Minibinder mutations against dTDP-4-dehydrorhamnose 3,5-epimerase

The target is a bacterial dTDP-4-dehydrorhamnose 3,5-epimerase.

Target sequence: MQFKELGIAGAFIIEPNLFSDERGIFRRHYCSEEYAKHGINTGVMQGNVSENPHVHTLRGFHYQNAPHAEGKTISCITGSIYDIVVDLRSDSDTYLKWESVILDTDNRNQLYVPPGCANAFLTTEKKTIIHYYMSELYAPNSYQGFSYKDPEFNFIWPSAVEHISKKDENLPYYFDSLRFIKNT

Starting binder sequence: EMSASEFLRLVQAMQNRIQQAARQARRHGGGGSSSRRRRLRQLQQQARKQVQRMLEMYRASRRRRR

The predicted pose of the binder on its target:
């Protein structure tokens, strides 16, 4: 695997090594030893799949707060996504910055999102299947999100959102969400 | 001709321009605020259109490599 760090420290594009023969292609999807060499949390506590039949489907932004802040390894199994990572670590040089990536079946890249960062994706093909590992279990009391339309970040999305859950559509703006946590 | 890394660099350049314009739109206290907000909206619209074109160029480059 080749690990290319983003401007957000601890976030990576992970490029697979491909091994081809007459049966097709083999690639390593996860390796705890290679991850540990790059300071990535090697715990896999949960594996999730989202199946997205429609193009321009948005999921996010999602993250979990400490003590259940997770690292995520995100893979596009079929189709294509445009994914945004947001740095929410208040002691980071890139605090409140974001970066985008493309994950598709041709590049076969994975995205590692470190603890303290949020992500969202917009599908750019129909019938897109996303797999991801998490280093923490789903923890409802730590689970947080904010709107893909949040004006604090000035996100650049490549199309209008055509499909979104009621929950994600109704997510608050990031700083408004922090006031709720303090009051509860 | 468009690589994934080239696409991402161009998105980052647009992001930096928009963030600078957004900071300028917040700093005012005078009569230029409506023109700065209009300029910010224009930059955002231009960036969205450019990202759409670049995504299509990236997809076309993928098809040619097959």
């Amino acid at each position: 695997m080749q690990f290319k760090e983003l401007g957000i420290a601890g976030a990576f594009i992970i490029e697979p090594n491909l091994f081809s023969d007459e049966r097709g292609i083999f690639r390593r999807h996860y390796c705890s030893e290679e991850y540990a060499k790059h300071g990535i949390n090697t715990g896999v506590m949960q594996g999730n799949v989202s199946e997205n039949p429609h193009v321009h489907t948005l999921r996010g932004f999602h993250y979990q707060n400490a003590p259940h802040a997770e690292g995520k390894t995100i893979s596009c199994i079929t189709g294509s996504i445009y994914d945004i990572v947001v740095d929410l670590r208040s002691d980071s040089d890139t605090y409140l910055k974001w970066e985008s990536v493309i994950l598709d079946t041709d590049n076969r890249n994975q995205l590692y999102v470190p603890p303290g960062c949020a992500n969202a994706f917009l599908t750019t093909e129909k019938k897109t299947i996303i797999h991801y590992y998490m280093s923490e279990l789903y923890a409802p009391n730590s689970y947080q999100g904010f709107s893909y339309k949040d004006p604090e970040f000035n996100f650049i999305w490549p199309s209008a959102v055509e499909h979104i859950s009621k929950k994600d559509e109704n997510l608050p703006y990031y700083f408004d969400s922090l006031r709720f946590i303090k009051n509860t | 001709e468009m690589s994934a890394s080239e696409f991402l660099r161009l998105v980052q350049a647009m992001q930096n321009r928009i963030q600078q314009a957004a900071r300028q739109a917040r700093r005012h206290g005078g009569g230029g605020s409506s023109s700065r907000r209009r300029r910010l909206r224009q930059l955002q619209q231009q960036a969205r259109k450019q990202v759409q074109r670049m995504l299509e160029m990236y997809r076309a480059s993928r098809r040619r490599r097959r």

All structures and binding changes described here are computed predictions, not laboratory measurements.

The first design mutates binder alanine 22 to methionine, arginine 48 to glutamine and tyrosine 58 to methionine. By the model's reckoning, it is a far weaker binder than the starting sequence, which stays the baseline. Ala22 and Arg48 only graze the target, whereas Tyr58, on the second helix, lies against target Ile102 and Asp104 and hydrogen-bonds to Asp104 and Asn107. The variant cannot be placed reliably, so losing the tyrosine is only the likeliest cause.

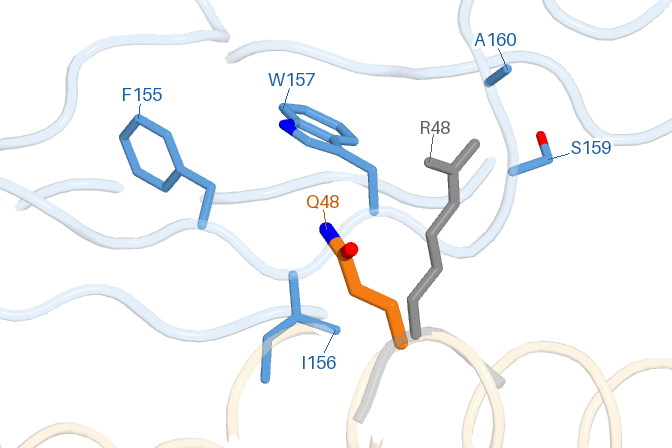
Arginine 48 (gray, old) to glutamine (orange, new), with target Ile156, Trp157 and Ser159 in blue. Here and below, any dashes link polar atoms that lie close in one sampled model; the description keeps to bonds found in a majority of the models.

Valine 51 to leucine, in the binder's second helix, brings no predicted gain or loss, and the baseline stands. Val51 rests on target Ile156 and Pro158, and the longer leucine also reaches Tyr82 and Trp157. The binder's first helix gains some contacts but loses others, including Phe7 on target Tyr82, so the extra bulk seems to redistribute packing without improving it.

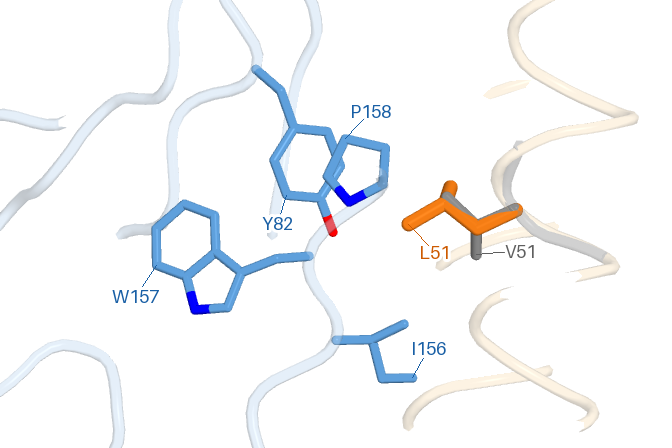
Valine 51 to leucine, with target Tyr82, Ile156, Trp157 and Pro158.

As for arginine 59 to isoleucine, the binder is predicted to bind about as well as before, and Arg59 stays. Its hydrogen bond to the backbone of target Thr124 gives way to a glancing contact, and binder Tyr58 loses its bond to target Asn107. Neither bond appears essential here.

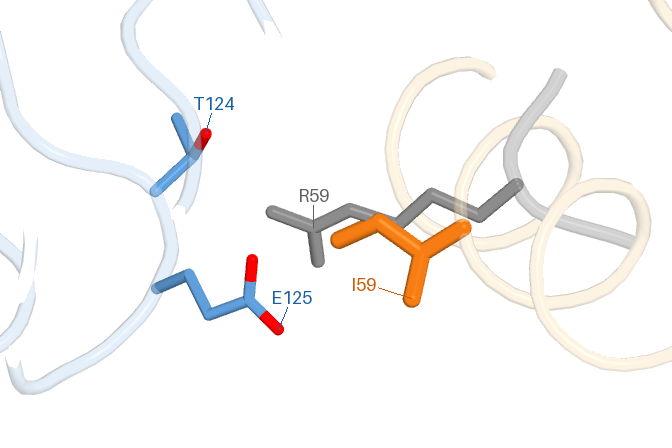
Arginine 59 to isoleucine, with target Thr124 and Glu125.

The next design changes binder valine 11 to glutamine, methionine 14 to arginine and leucine 55 to histidine. The model rates it a weaker binder than the baseline, which is retained. Gln11 trades packing on target Trp98 for hydrogen bonds to Tyr82 and Ser100. Binder Arg14 loses methionine's light touch on target Ile156, while His55 keeps leucine's place on target Thr124 and Pro158. Binder Ile18 also comes off target Asn154 and Ile156. Polar replacements may suit this largely hydrophobic surface poorly, though no single mutation can be blamed.

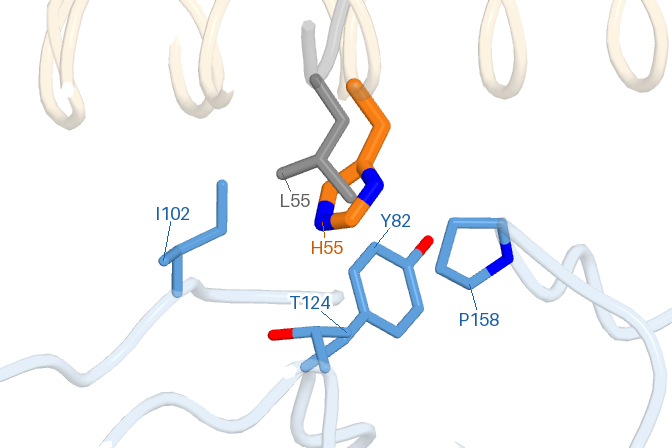
Leucine 55 to histidine, with target Tyr82, Ile102, Thr124 and Pro158.

The variant with binder arginine 26 to isoleucine, tyrosine 58 to phenylalanine and arginine 59 to glutamate is one to drop, with much worse predicted binding and no dependable bound structure. Arg26 hardly meets the target. Phe58 lacks the hydroxyl that bonds to target Asp104 and Asn107, and Glu59 puts negative charge near target Glu125. Either could contribute.

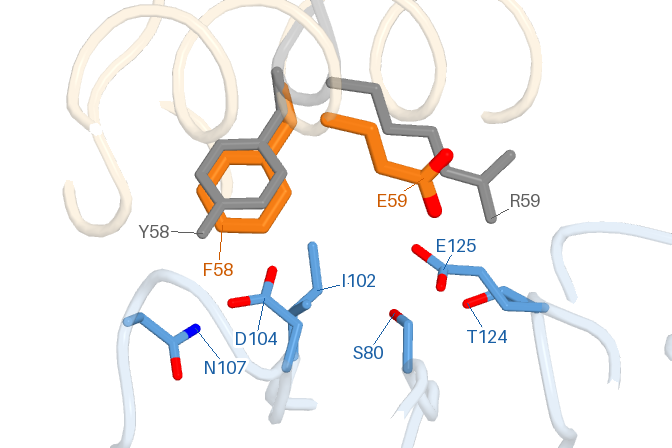
Tyrosine 58 to phenylalanine and arginine 59 to glutamate, overlaid on the baseline pose, with target Asp104, Asn107 and Glu125.

With arginine 26 to histidine, the binder ends up binding about equally well in the model, so the baseline is unchanged. Arg26, on the first helix, just brushes target Glu152, and histidine makes no lasting contact, as befits a peripheral position.

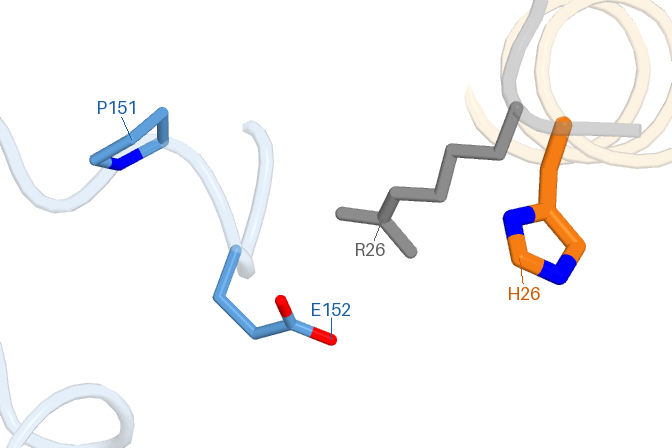
Arginine 26 to histidine, with target Pro151 and Glu152.

Another design takes binder alanine 22 to glycine, arginine 48 to histidine and tyrosine 58 to alanine. It is computed to be a far weaker binder than the baseline and is set aside, with no clear binding mode. Ala58 removes both the ring and the hydroxyl that engage the target, and glycine may also loosen the first helix.

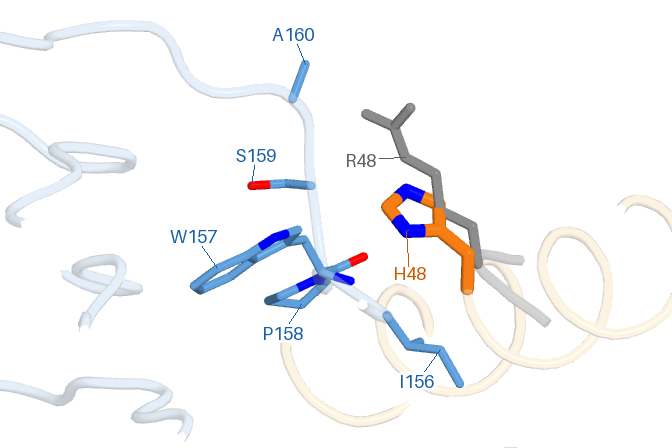
Arginine 48 to histidine, with target Ile156, Trp157 and Pro158.

The variant with binder alanine 47 to glycine, arginine 48 to glutamine and tyrosine 58 to histidine is dropped, as it is expected to bind far worse. The model cannot settle on a complex. Histidine is aromatic and polar, but probably too short to reproduce tyrosine's bonds to target Asp104 and Asn107, while glycine may destabilize the second helix.

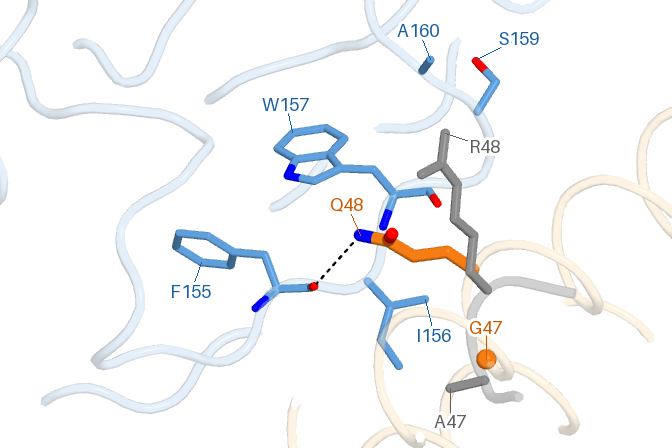
Arginine 48 to glutamine and alanine 47 to glycine, with target Phe155, Ile156 and Trp157.

As for arginine 62 to lysine, the binder's predicted affinity stays about the same, and the baseline keeps arginine. Near the end of the second helix, Arg62 forms salt bridges with target Asp104, Asp106 and Glu125. Lysine keeps those to Asp104 and Glu125 and still lies against Asp106, suggesting that either positive side chain satisfies this acidic patch.

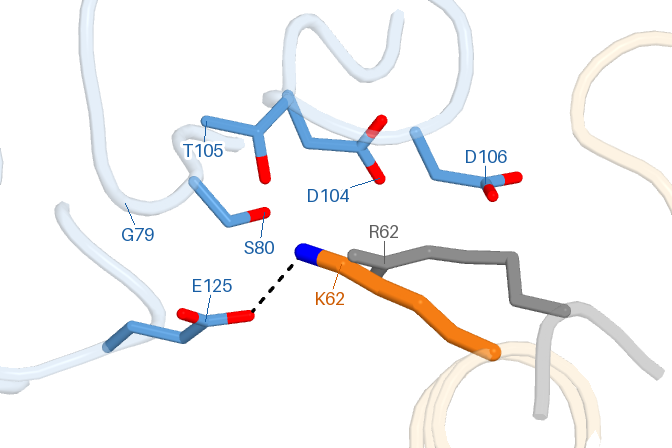
Arginine 62 to lysine, with target Asp104, Asp106 and Glu125.

The next design changes leucine 8 to histidine in the binder's first helix. By the model's reckoning, it is a stronger binder, and it becomes the baseline. Leu8 leans on target Val101, whereas histidine sits against Glu99 and hydrogen-bonds to it and to the Ser100 backbone. This target strand seems to reward a side chain that can both pack and bond. Binder Ala47 also settles onto target Ile156.

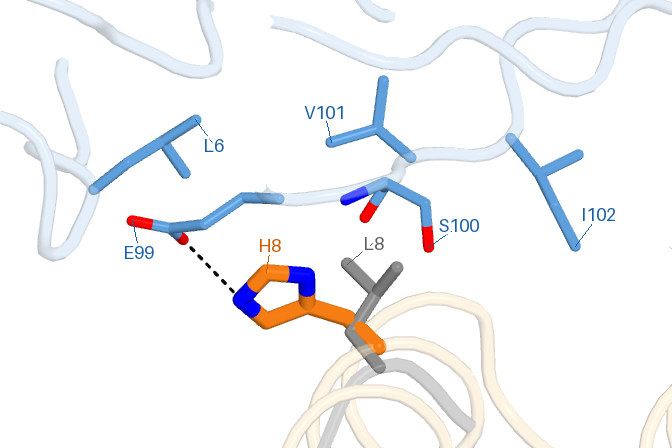
Leucine 8 to histidine, with target Glu99, Ser100 and Val101.

The variant with binder glutamine 12 to glutamate, alanine 47 to lysine and arginine 62 to proline is one to discard, with far poorer modelled binding and no trustworthy pose. Each mutation is suspect. Glu12 may repel target Glu99, Lys47 puts a long charged chain where alanine fits against target Ile156, and Pro62 removes salt bridges and probably disrupts the helix.

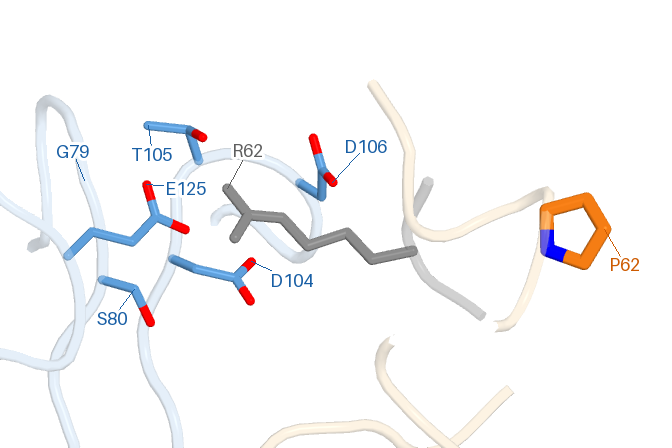
Arginine 62 to proline, overlaid on the baseline pose, with target Asp104, Asp106 and Glu125.

With glutamine 15 to isoleucine, glutamine 19 to isoleucine and leucine 40 to tyrosine, the binder ends up binding far worse in the prediction, and none is kept. Ile15 packs against target Trp98 and Ile156 but loses glutamine's hydrogen bond to the Trp98 backbone. Binder position 19 remains marginal. Tyr40 gains a bond to target Asn154 as binder Gln44 loses its own, and binder Val11 leaves target Trp98. The added packing apparently cannot replace what is lost.

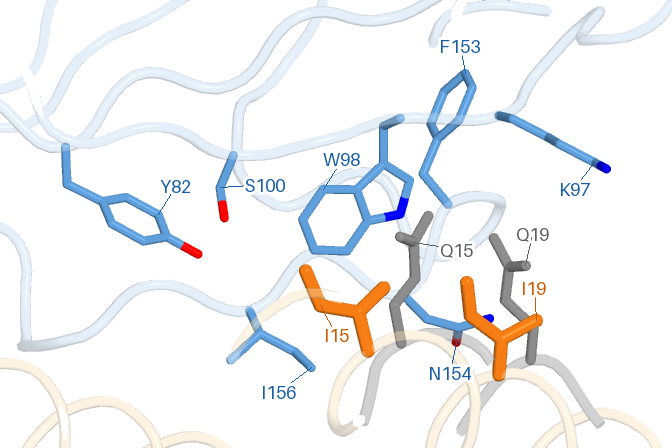
Glutamines 15 and 19 to isoleucine, with target Trp98, Phe153, Asn154 and Ile156.

Another design mutates binder glutamine 15 to arginine, arginine 59 to glutamine and arginine 62 to lysine. The model rates it a stronger binder, and all three join His8 in the baseline. Arg15 preserves the packing and backbone bond at target Trp98 and adds a salt bridge to target Glu99, which also gains a hydrogen bond from binder Gln12. Gln59 gives up the bond to target Thr124, and Lys62 keeps the bridges to target Asp104 and Glu125. Arg15 is the plausible source of the gain, but it is not tested alone.

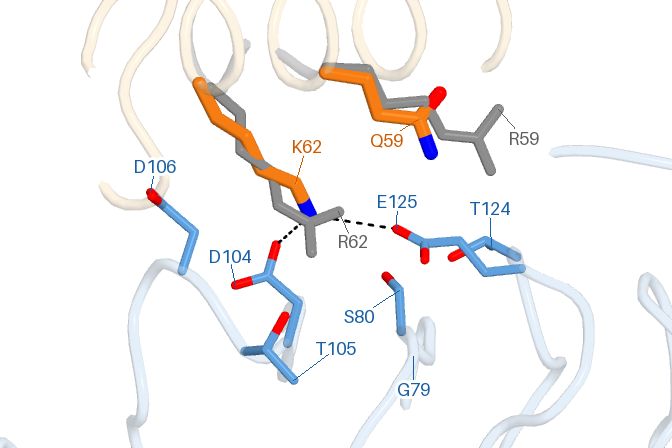
Arginine 62 to lysine and arginine 59 to glutamine, with target Asp104, Asp106, Thr124 and Glu125.

The variant with binder arginine 48 to leucine, tyrosine 58 to histidine and lysine 62 to histidine is dropped for far weaker predicted binding. No reliable complex emerges. Histidine is shorter than tyrosine and mostly uncharged at neutral pH, so the neighboring holds that positions 58 and 62 have on target Asp104 may fail together.

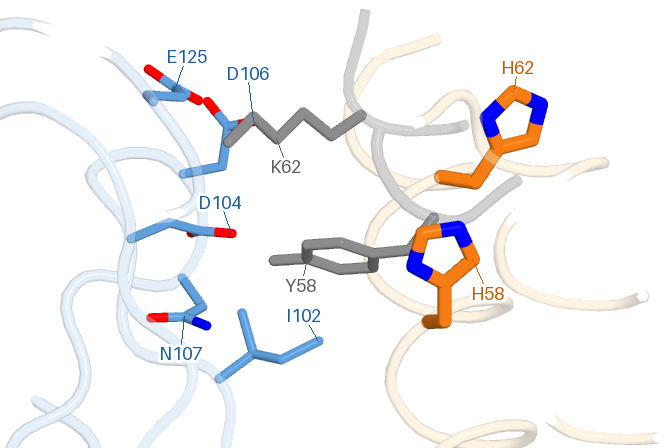
Tyrosine 58 and lysine 62 to histidine, with target Ile102, Asp104, Asn107 and Glu125.

As for tyrosine 58 to phenylalanine alone, the binder is predicted to bind far worse, and Tyr58 stays. The ring still rests on target Ile102, but the packing on Asp104 and the hydrogen bonds to Asp104 and Asn107 disappear. This isolates the hydroxyl as important, and fits the large losses in every other design that replaces Tyr58.

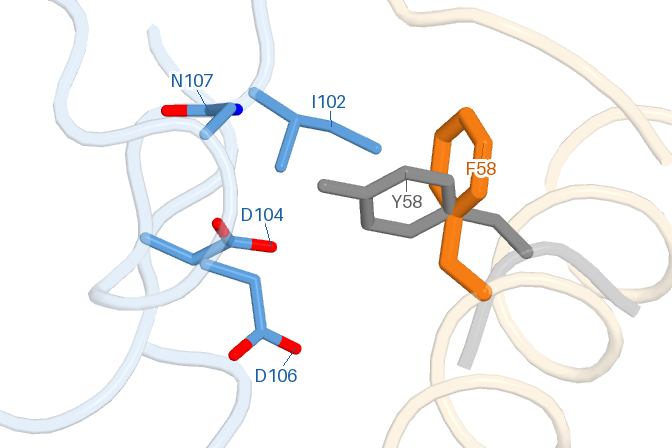
Tyrosine 58 to phenylalanine, with target Ile102, Asp104 and Asn107.

The next design changes binder lysine 62 to glutamate. It is computed to be a much weaker binder than the baseline and is not kept. Although its placement is uncertain, repulsion is the natural explanation, since an acid replaces the partner of target Asp104 and Glu125.

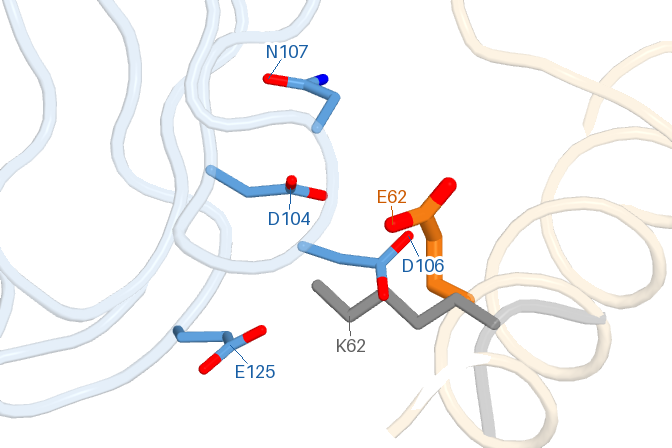
Lysine 62 to glutamate, overlaid on the baseline pose, with target Asp104, Asp106 and Glu125.

The variant with binder histidine 8 to leucine, glutamine 59 to threonine and arginine 65 to lysine is one to drop, with worse expected binding. Leu8 only skims the target and cannot bond to its Ser100 backbone. Binder Thr59 loses a faint contact, and Lys65 does not maintain arginine's salt bridge to target Asp106. The result agrees with the earlier gain from His8, though position 65 may share the blame.

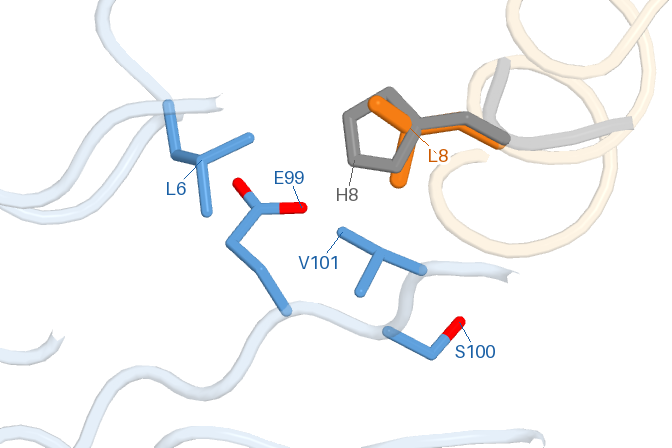
Histidine 8 to leucine, with target Leu6, Glu99 and Ser100.

With serine 3 to threonine, histidine 8 to tyrosine and arginine 48 to glutamine, the binder ends up binding better in the model, and all three are kept. Position 3 stays clear of the target and position 48 still only grazes it. Tyr8 gives up the bond to target Ser100, but lies against Leu6 and Glu99 and hydrogen-bonds to Glu99 and the Gly7 backbone. Its longer reach probably explains the gain, although the mutations are not separated.

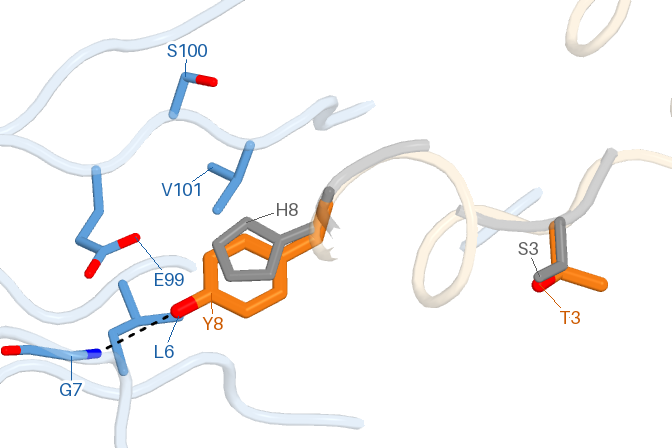
Histidine 8 to tyrosine and serine 3 to threonine, with target Leu6, Gly7 and Glu99.

This last design is the best overall, with a confidently modelled interface and far better predicted binding than the start. It carries Thr3, Tyr8, Arg15, Gln48, Gln59 and Lys62.

Final binder sequence: EMTASEFYRLVQAMRNRIQQAARQARRHGGGGSSSRRRRLRQLQQQAQKQVQRMLEMYQASKRRRR

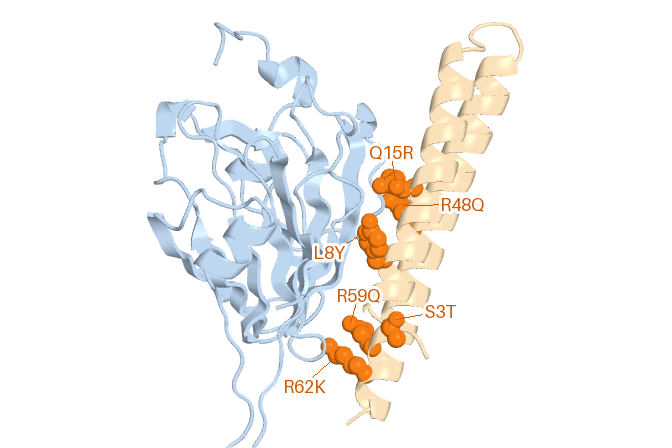
The final complex, with the target pale blue, the binder pale orange and side chains that differ from the start as orange spheres.

The predictions favor a binder with tyrosine at 58, whose hydroxyl bonds to target Asp104 and Asn107, and lysine or arginine at 62 facing the acidic patch, with Arg65 alongside. On the first helix, they favor a hydrogen-bonding aromatic at 8 and a donor at 15 for the backbone of target Trp98, with arginine also pairing with target Glu99. Between these polar anchors, hydrophobic binder residues 7, 11, 18, 47, 51 and 55 cover target Tyr82, Trp98, Ile102, Ile156 and Pro158. Binder positions 26, 48 and 59 appear more tolerant. The clearest things to avoid are losing the Tyr58 hydroxyl and placing an acid at 62. Combined mutations also argue, less directly, against polar residues in the hydrophobic center and glycine or proline within the helices.